Mutating a nanobody against ClpS

The target is the ATP-dependent Clp protease adapter protein ClpS from Nostocales.

Target sequence: MSVETIEKRSTTRKLAPQYRVLLHNDDYNSMEYVVQVLMTTVPSITQPQAISIMMEAHTNGLALVITCAQEHAEFYCETLKSHGLSSTIEPDE

Starting nanobody, numbered sequentially along the chain: QVQLQESGGGLVQPGGSLRLSCAASGDLSFIIETGWYRQAPGHQRELVAVKDFRGNTKYTESVKGRFTISRDNARKMVYLQMNSLKPEDTAVYYCNARKLRADGPELDYEDYWGQGTQVTVSS

Computed backbone of the complex, before any changes:
């Protein structure tokens, strides 16, 4: 055993850096399609939540889809874009 | 298509209570609001109580504190509990469901109505 004193680590559980996944307004895809893509891309989203996100994006130009770790946010954003939706991510301050 | 069937109307004395029920069937996807409207002879149909898909409620002022809208999603039922009824509450009560037309890119809505149930409040 090393003679190094095992310092008692003061651990504060830190969340991984968080990113907001955003959906932008869409004048081309049907609302049904947008809702379906949201639900299949982010499985935790229920239909009422997907409708709310879609309506917010339509009304205000932008809606929060989910806040999550960067790796997941990048995956969700790229998947939304691959289905023809407009999406970006940004750090959650 | 959405089908709505009301029940529970009738004759009641002032101060009495009634509970209206509305059974919904058909394609209930994209329904964003359900509720109750009423129409007295010679008047336009007016909002009584609505509940949106997020659970928010809205009541016309004259029924606040006396009427309560509730919803049972598992049974596909919407209810209106009407307490302290007054003669001015006399009307045909209609169940409504507002459905988002989701087949295009624009916000557009379609309303579905039941046949109505008569509520009569008289001494």
């Amino acid at each position: 055993m090393s003679v190094e004193t095992i310092e008692k680590r003061s651990t504060t559980r830190k969340l991984a850096p968080q990113y907001r996944v955003l959906l932008h307004n869409d004048d081309y895809n049907s609302m049904e399609y947008v809702v379906q893509v949201l639900m299949t891309t982010v499985p935790s989203i229920t239909q009422p939540q997907a409708i709310s996100i879609m309506m917010e994006a339509h009304t205000n130009g932008l809606a929060l889809v989910i806040t999550c770790a960067q790796e997941h946010a990048e995956f969700y954003c790229e998947t939304l874009k691959s289905h023809g939706l407009s999406s970006t991510i940004e750090p959650d301050e | 298509q959405v089908q709505l069937q009301e029940s529970g109307g009738g004759l009641v004395q002032p101060g009495g209570s009634l509970r209206l029920s509305c059974a919904a069937s058909g394609d209930l996807s994209f329904i964003i609001e359900t509720g109750w409207y009423r129409q007295a002879p010679g008047h336009q149909r007016e909002l009584v109580a609505v509940k949106d898909f997020r659970g928010n409620t809205k009541y016309t002022e004259s029924v606040k504190g006396r009427f309560t809208i509730s919803r049972d999603n598992a049974r596909k039922m919407v209810y209106l509990q009407m307490n302290s009824l007054k003669p001015e509450d006399t009307a045909v009560y209609y169940c409504n469901a507002r459905k988002l037309r989701a087949d295009g890119p624009e916000l557009d809505y379609e309303d579905y109505w039941g046949q109505g149930t008569q509520v009569t409040v008289s001494s």

Every structure and outcome here comes from a model's prediction, not from an experiment.

Variant 1. Two binder mutations come together: phenylalanine 53 to tyrosine in CDR2 and leucine 107 to glutamine in CDR3. Phe53 rests on target Pro48, Ile51 and Ser52, and Leu107 on target Met31, Met55 and His58. With the starting design as the incumbent, the pair sharply lowers predicted affinity. No reliable binding geometry emerges. Both mutations bring polar groups to largely nonpolar contacts, so either could be responsible.

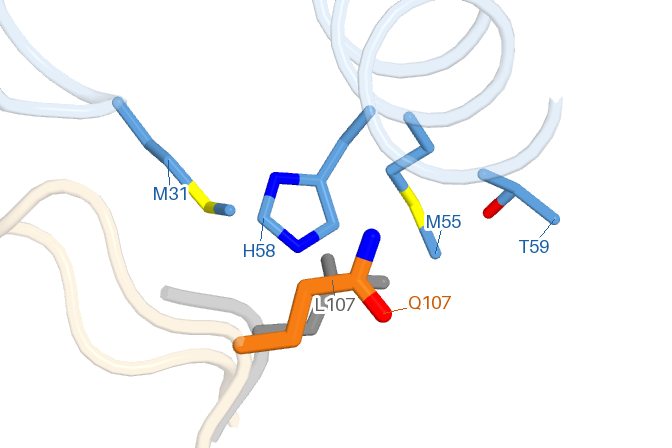
Leucine 107 to glutamine, overlaid on the earlier pose, with the old side chain gray, the new one orange, and target Met31, Met55, His58 and Thr59 blue. Each close-up shows one of several predicted models, with close polar atoms joined by dashes; the text counts only contacts that most of the models share.

Variant 2. Leucine 107 to tyrosine replaces only the CDR3 side chain lying against target Met31, Met55 and His58. The variant is predicted to bind far more loosely than the incumbent, and it cannot be placed on ClpS with confidence. A site that accommodates leucine may have no room for a long, rigid ring with a hydroxyl at its tip.

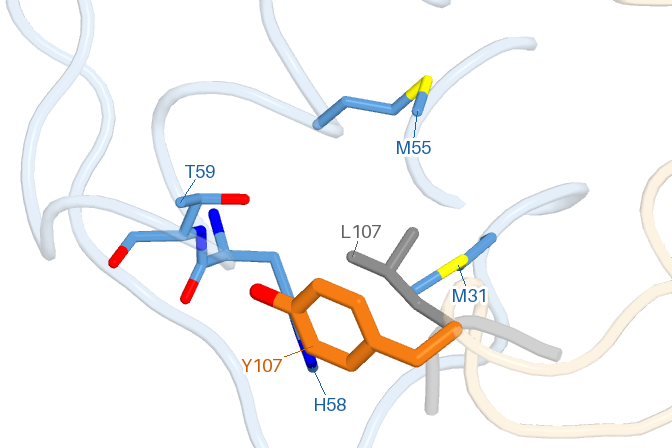
Leucine 107 to tyrosine, overlaid on the earlier pose beside target Met31, Met55, His58 and Thr59.

Variant 3. Phenylalanine 53 to serine puts a small polar residue where CDR2 meets target Pro48, Ile51 and Ser52. The prediction is a large setback, with no dependable picture of the complex. Serine probably offers too little hydrocarbon to cover the target's proline and isoleucine.

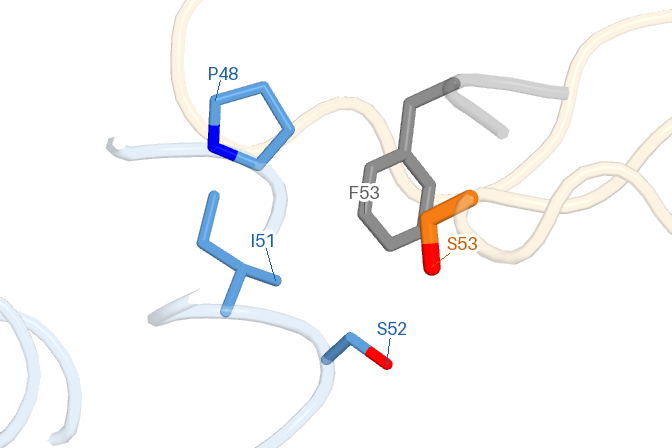
Phenylalanine 53 to serine, with target Pro48, Ile51 and Ser52.

Variant 4. Phenylalanine 30 to valine changes a CDR1 residue that sits against target Glu32, Val35 and Ile51. The modelled binder engages ClpS much less tightly than the incumbent does, and its position is uncertain. Valine is still hydrophobic, but is likely too short to span these helical residues as the ring does.

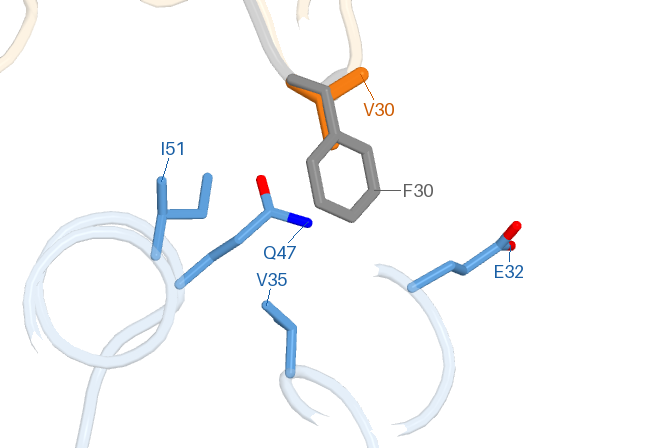
Phenylalanine 30 to valine, overlaid on the earlier pose beside target Glu32, Val35, Gln47 and Ile51.

Variant 5. Phenylalanine 30 to leucine is paired with glycine 104 to arginine. Phe30 contacts target Glu32, Val35 and Ile51, while Gly104 in CDR3 makes a backbone-to-backbone hydrogen bond with target Met31. Following these mutations, predicted binding is greatly reduced, and no new contacts can be assigned. Leucine may cover too little surface, or a side chain at 104 may distort the loop; this pair cannot separate the two.

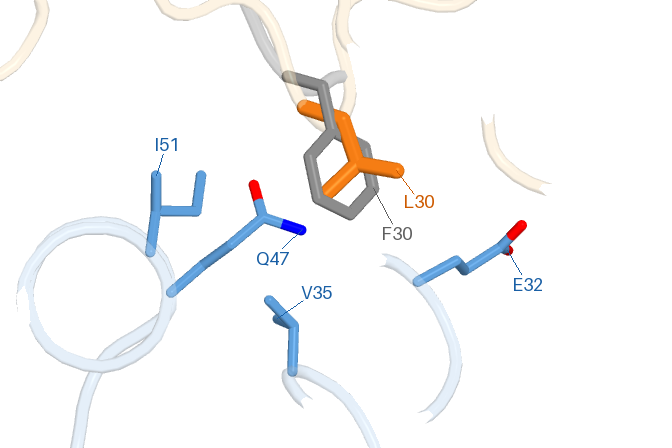
Phenylalanine 30 to leucine, with target Glu32, Val35, Gln47 and Ile51.

Variant 6. Alanine 102 to tryptophan and glycine 104 to phenylalanine both fall in CDR3. Ala102 lies against target Met31 and Glu32 and hydrogen-bonds with both, main chain to main chain, as Gly104 does with Met31. With both mutations, the complex is expected to form far less readily. No trustworthy pose is found. Either ring might keep the two backbones from approaching closely.

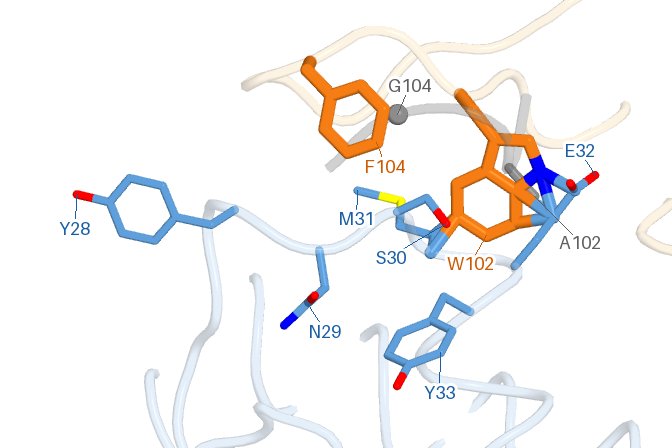
Alanine 102 to tryptophan and glycine 104 to phenylalanine, with target Tyr28 through Tyr33.

Variant 7. Aspartate 103 to serine alters a CDR3 residue that only grazes target Ser30. Against the incumbent, it steeply lowers predicted affinity and leaves the binding mode unresolved. So faint a contact does not explain so large an effect. The aspartate may instead help shape the loop between its two hydrogen-bonding neighbours.

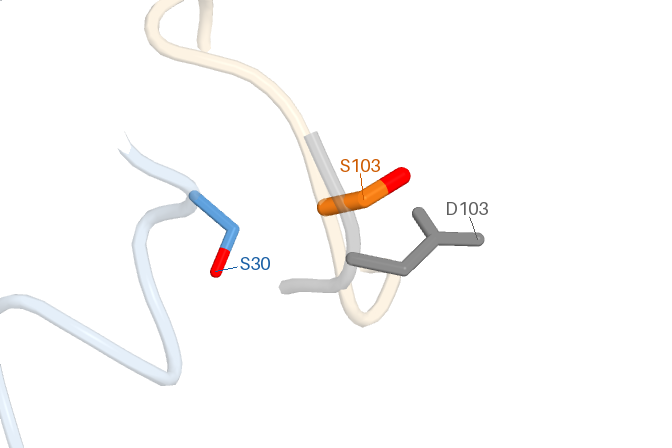
Aspartate 103 to serine, overlaid on the earlier pose beside target Ser30.

Variant 8. Alanine 102 to valine adds two methyl groups where CDR3 touches target Met31 and Glu32 and bonds to their backbone. This variant is computed to bind more loosely than the incumbent, and its contacts cannot be read reliably. Valine branches right beside the main chain, which may crowd those hydrogen bonds.

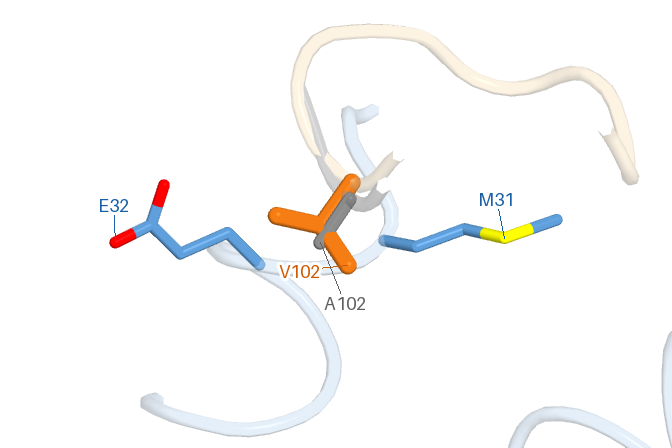
Alanine 102 to valine, with target Met31 and Glu32.

Variant 9. Aspartate 103 to glycine removes the side chain from the binder residue that skims target Ser30. It is a predicted setback, though a smaller one than serine, and again there is no well-defined complex. Both replacements fare worse than aspartate, which suggests a role in loop shape or charge that the target contacts do not reveal.

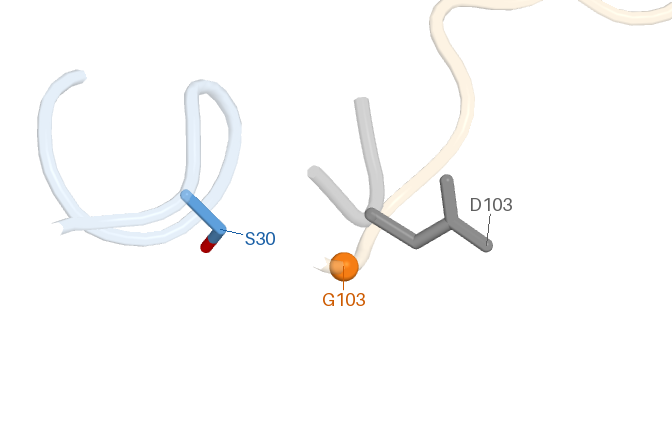
Aspartate 103 to glycine, with target Ser30.

Variant 10. Phenylalanine 53 to leucine puts an aliphatic side chain in place of the ring on target Pro48, Ile51 and Ser52. This binder is predicted to engage ClpS more tightly and becomes the incumbent. Leu53 itself leans only on Ile51. Elsewhere, binder Ile32 gains contact with target Met55, binder Arg54 trades its hydrogen bond to Ser52 for a salt bridge with target Glu56, and binder Pro105 loses its backbone hydrogen bond to target His58. A smaller hydrophobe may let the loops settle differently while keeping Ile51 covered.

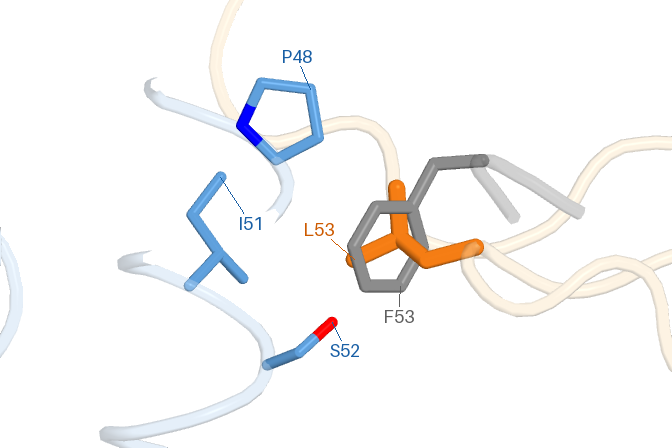
Phenylalanine 53 to leucine, with target Pro48, Ile51 and Ser52.

Variant 11. Leucine 53 to histidine comes with tyrosine 109 to valine. Leu53 contacts target Ile51, and Tyr109 in CDR3 just brushes target Met55. After these mutations, computed binding falls steeply, with no convincing placement of the nanobody. Polar histidine may be a poor partner for isoleucine, but losing the tyrosine ring could matter too.

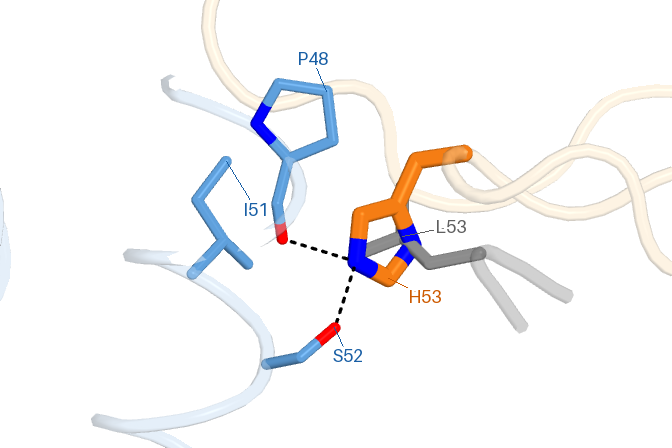
Leucine 53 to histidine, with target Pro48, Ile51 and Ser52.

Variant 12. Arginine 54 to aspartate in CDR2 and glutamate 106 to arginine in CDR3 reverse two charges. Arg54 forms a salt bridge with target Glu56, while Glu106 has only glancing contact with target Met31 and His58. With both, the complex is expected to form more readily, and the pair is carried forward. Asp54 hydrogen-bonds to target Ser52, Arg106 stays marginal, and binder Pro105 regains its backbone bond to His58. These bonds may outweigh the lost salt bridge, although neither mutation can be credited alone.

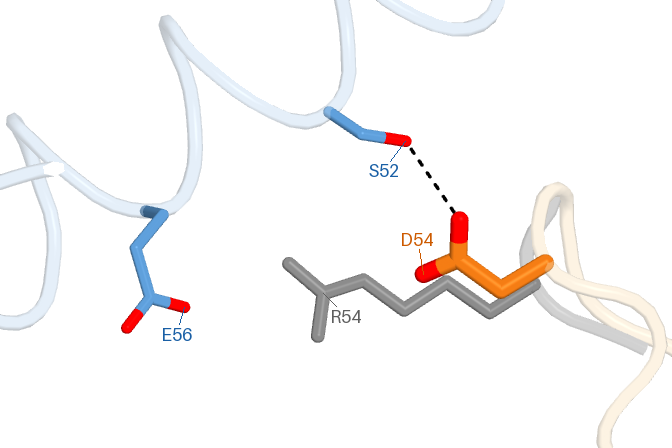
Arginine 54 to aspartate, with target Ser52 and Glu56.

Variant 13. Alanine 102 to arginine lengthens the CDR3 residue that bonds to the backbone of target Met31 and Glu32 and now rests on Glu32. Relative to the incumbent, it raises predicted affinity and is kept. Arg102 preserves those contacts and adds a salt bridge with Glu32, while binder Phe30 gains contact with Met31. Unlike valine, arginine is unbranched near the backbone, which probably lets it supply a complementary charge without disturbing the main-chain pairing.

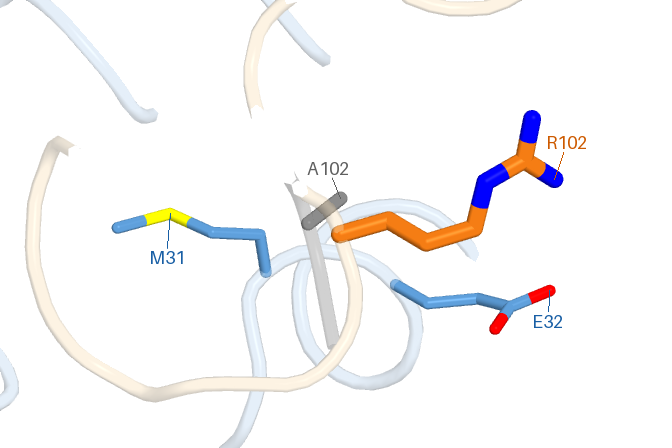
Alanine 102 to arginine, with target Met31 and Glu32.

Variant 14. Tyrosine 109 to glutamine replaces a CDR3 ring that by now sits against target Met55. Predicted binding is looser than the incumbent's. Gln109 hardly reaches Met55, binder Asp54 loses its bond to target Ser52, and binder Arg102 loses both backbone bonds to target Met31 and Glu32. Arg102 instead leans on Met31 and bonds to the backbone of target Asp26, while binder Phe30 picks up target Met54. Such scattered changes suggest that the ring on methionine helps hold the whole nanobody in register.

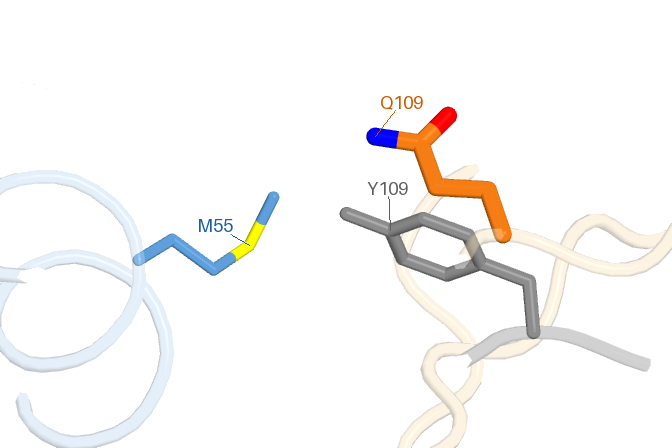
Tyrosine 109 to glutamine, with target Met55.

Variant 15. Phenylalanine 30 to lysine changes the CDR1 residue now covering target Met31, Val35 and Ile51. The computed result is a major setback, with no credible bound arrangement. Placing a charged amine among three nonpolar side chains probably strips it of water without offering enough in return.

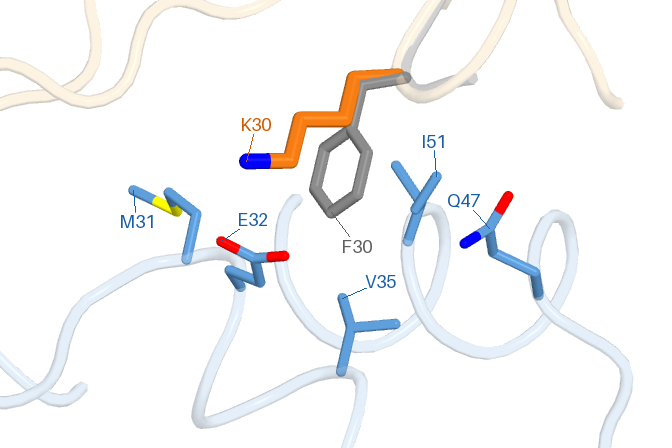
Phenylalanine 30 to lysine, overlaid on the earlier pose beside target Met31, Glu32, Val35, Gln47 and Ile51.

Variant 16. Leucine 53 to isoleucine moves the branch point of a side chain that, in the incumbent, touches target Pro48 and Ile51. The modelled binder engages ClpS about as tightly as before, so the incumbent keeps its leucine. Ile53 makes the same contacts, suggesting that size and hydrophobicity matter more here than exact shape.

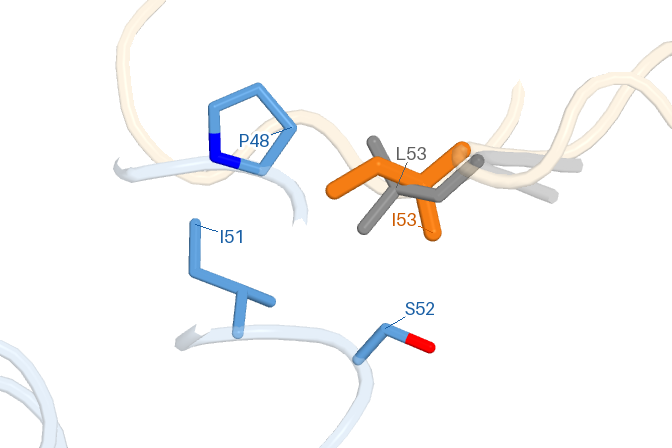
Leucine 53 to isoleucine, with target Pro48, Ile51 and Ser52.

Variant 17. Serine 29 to glycine in CDR1 accompanies leucine 107 to isoleucine in CDR3. Ser29 scarcely meets target Gln47, whereas Leu107 nestles among target Met31, Met55 and His58. Following the two mutations, predicted binding is reduced. Gly29 remains peripheral, and Ile107 keeps Met31 and His58 but loses Met55. That lost contact is a plausible cause, though added flexibility from glycine cannot be excluded.

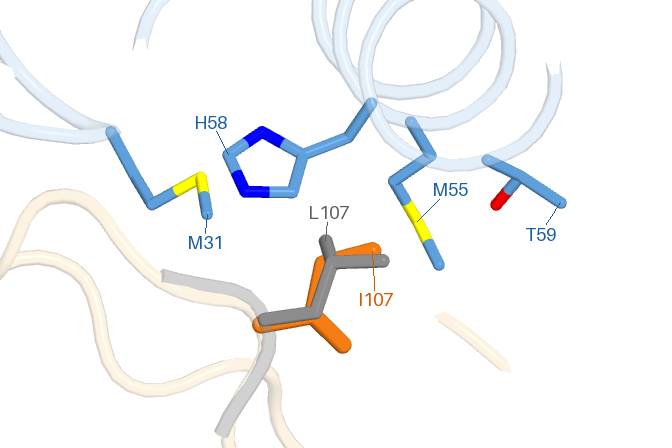
Leucine 107 to isoleucine, with target Met31, Met55, His58 and Thr59.

Variant 18. Glycine 104 to phenylalanine, this time alone, changes a CDR3 residue that bonds to the backbone of target Met31. The complex is expected to form much less readily. Phe104 finds no stable contact with ClpS, binder Arg102 loses its backbone bonds to target Met31 and Glu32, and binder Pro105 leaves target Tyr28. Glycine probably permits a close approach or a loop conformation that bulky residues cannot.

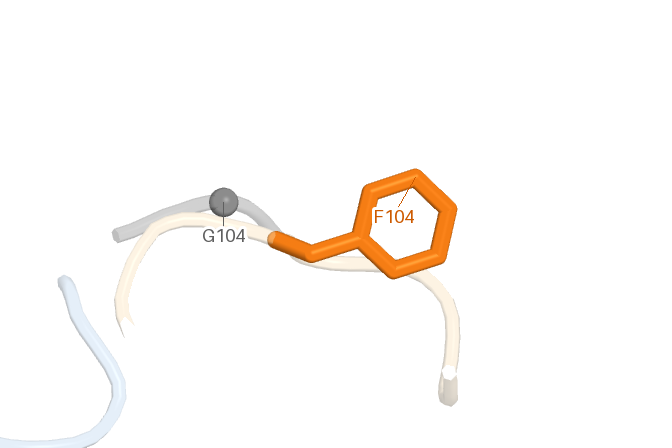
Glycine 104 to phenylalanine, with the old binder overlaid on the new pose and no target residue near enough to draw.

Variant 19. Phenylalanine 30 to tryptophan enlarges the CDR1 ring lying on target Met31, Val35 and Ile51. With the incumbent as the baseline, it raises predicted affinity and is retained. Trp30 keeps those contacts and adds target Glu32, although binder Pro105 loses its backbone bond to target His58. The broader indole probably covers this mostly nonpolar patch more completely.

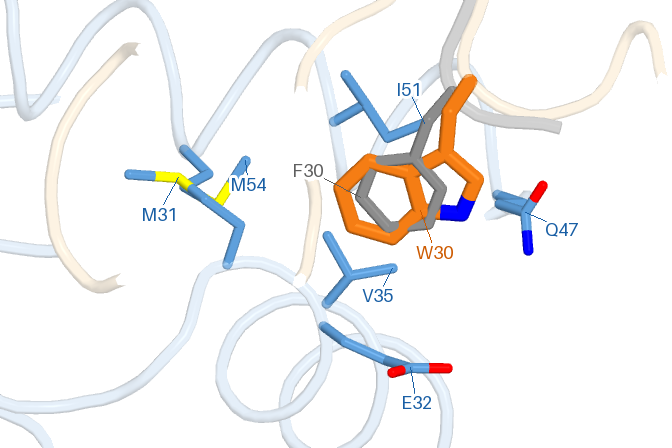
Phenylalanine 30 to tryptophan, with target Met31, Glu32, Val35, Gln47, Ile51 and Met54.

The best design overall is variant 19, which carries phenylalanine 30 to tryptophan, phenylalanine 53 to leucine, arginine 54 to aspartate, alanine 102 to arginine and glutamate 106 to arginine. It is predicted to bind far better than the starting nanobody, and its interface is modelled with confidence.

Final sequence: QVQLQESGGGLVQPGGSLRLSCAASGDLSWIIETGWYRQAPGHQRELVAVKDLDGNTKYTESVKGRFTISRDNARKMVYLQMNSLKPEDTAVYYCNARKLRRDGPRLDYEDYWGQGTQVTVSS

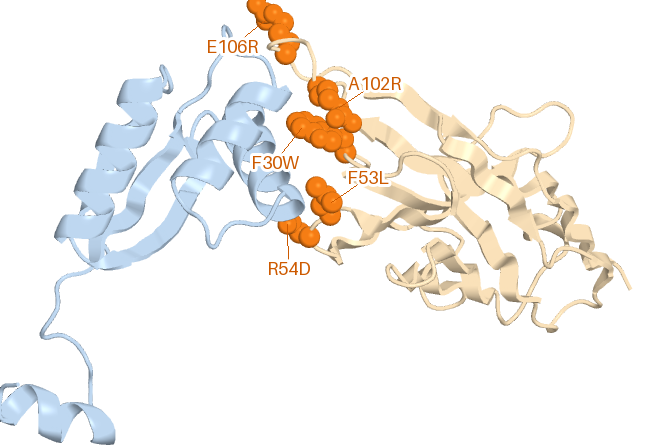
The whole final complex, with ClpS pale blue, the nanobody pale orange, and side chains that differ from the start as orange spheres.

The predictions favor a binder that covers the nonpolar residues of the ClpS helices with hydrophobic side chains sized to each site. Binder position 30 does best with a large aromatic over target Met31, Val35 and Ile51. Position 53 prefers a medium aliphatic, leucine or isoleucine, against Ile51. Position 107 suits leucine among target Met31, Met55 and His58, and position 109 suits tyrosine on Met55, which binder Ile32 and Leu100 also contact.

They also favor a CDR3 whose backbone pairs with that of target Met31 and Glu32. That means glycine at 104, aspartate retained at 103, and arginine at 102 to meet the charge of Glu32, with binder Pro105 resting on target Asp27 and Tyr28. In CDR2, aspartate at 54 bonds to target Ser52, though its predicted benefit is seen only together with arginine at 106.

The changes to avoid, on these predictions, are a small or charged residue at 30, a small polar one at 53, valine at 102, serine or glycine at 103, bulk at 104, tyrosine at 107 and glutamine at 109.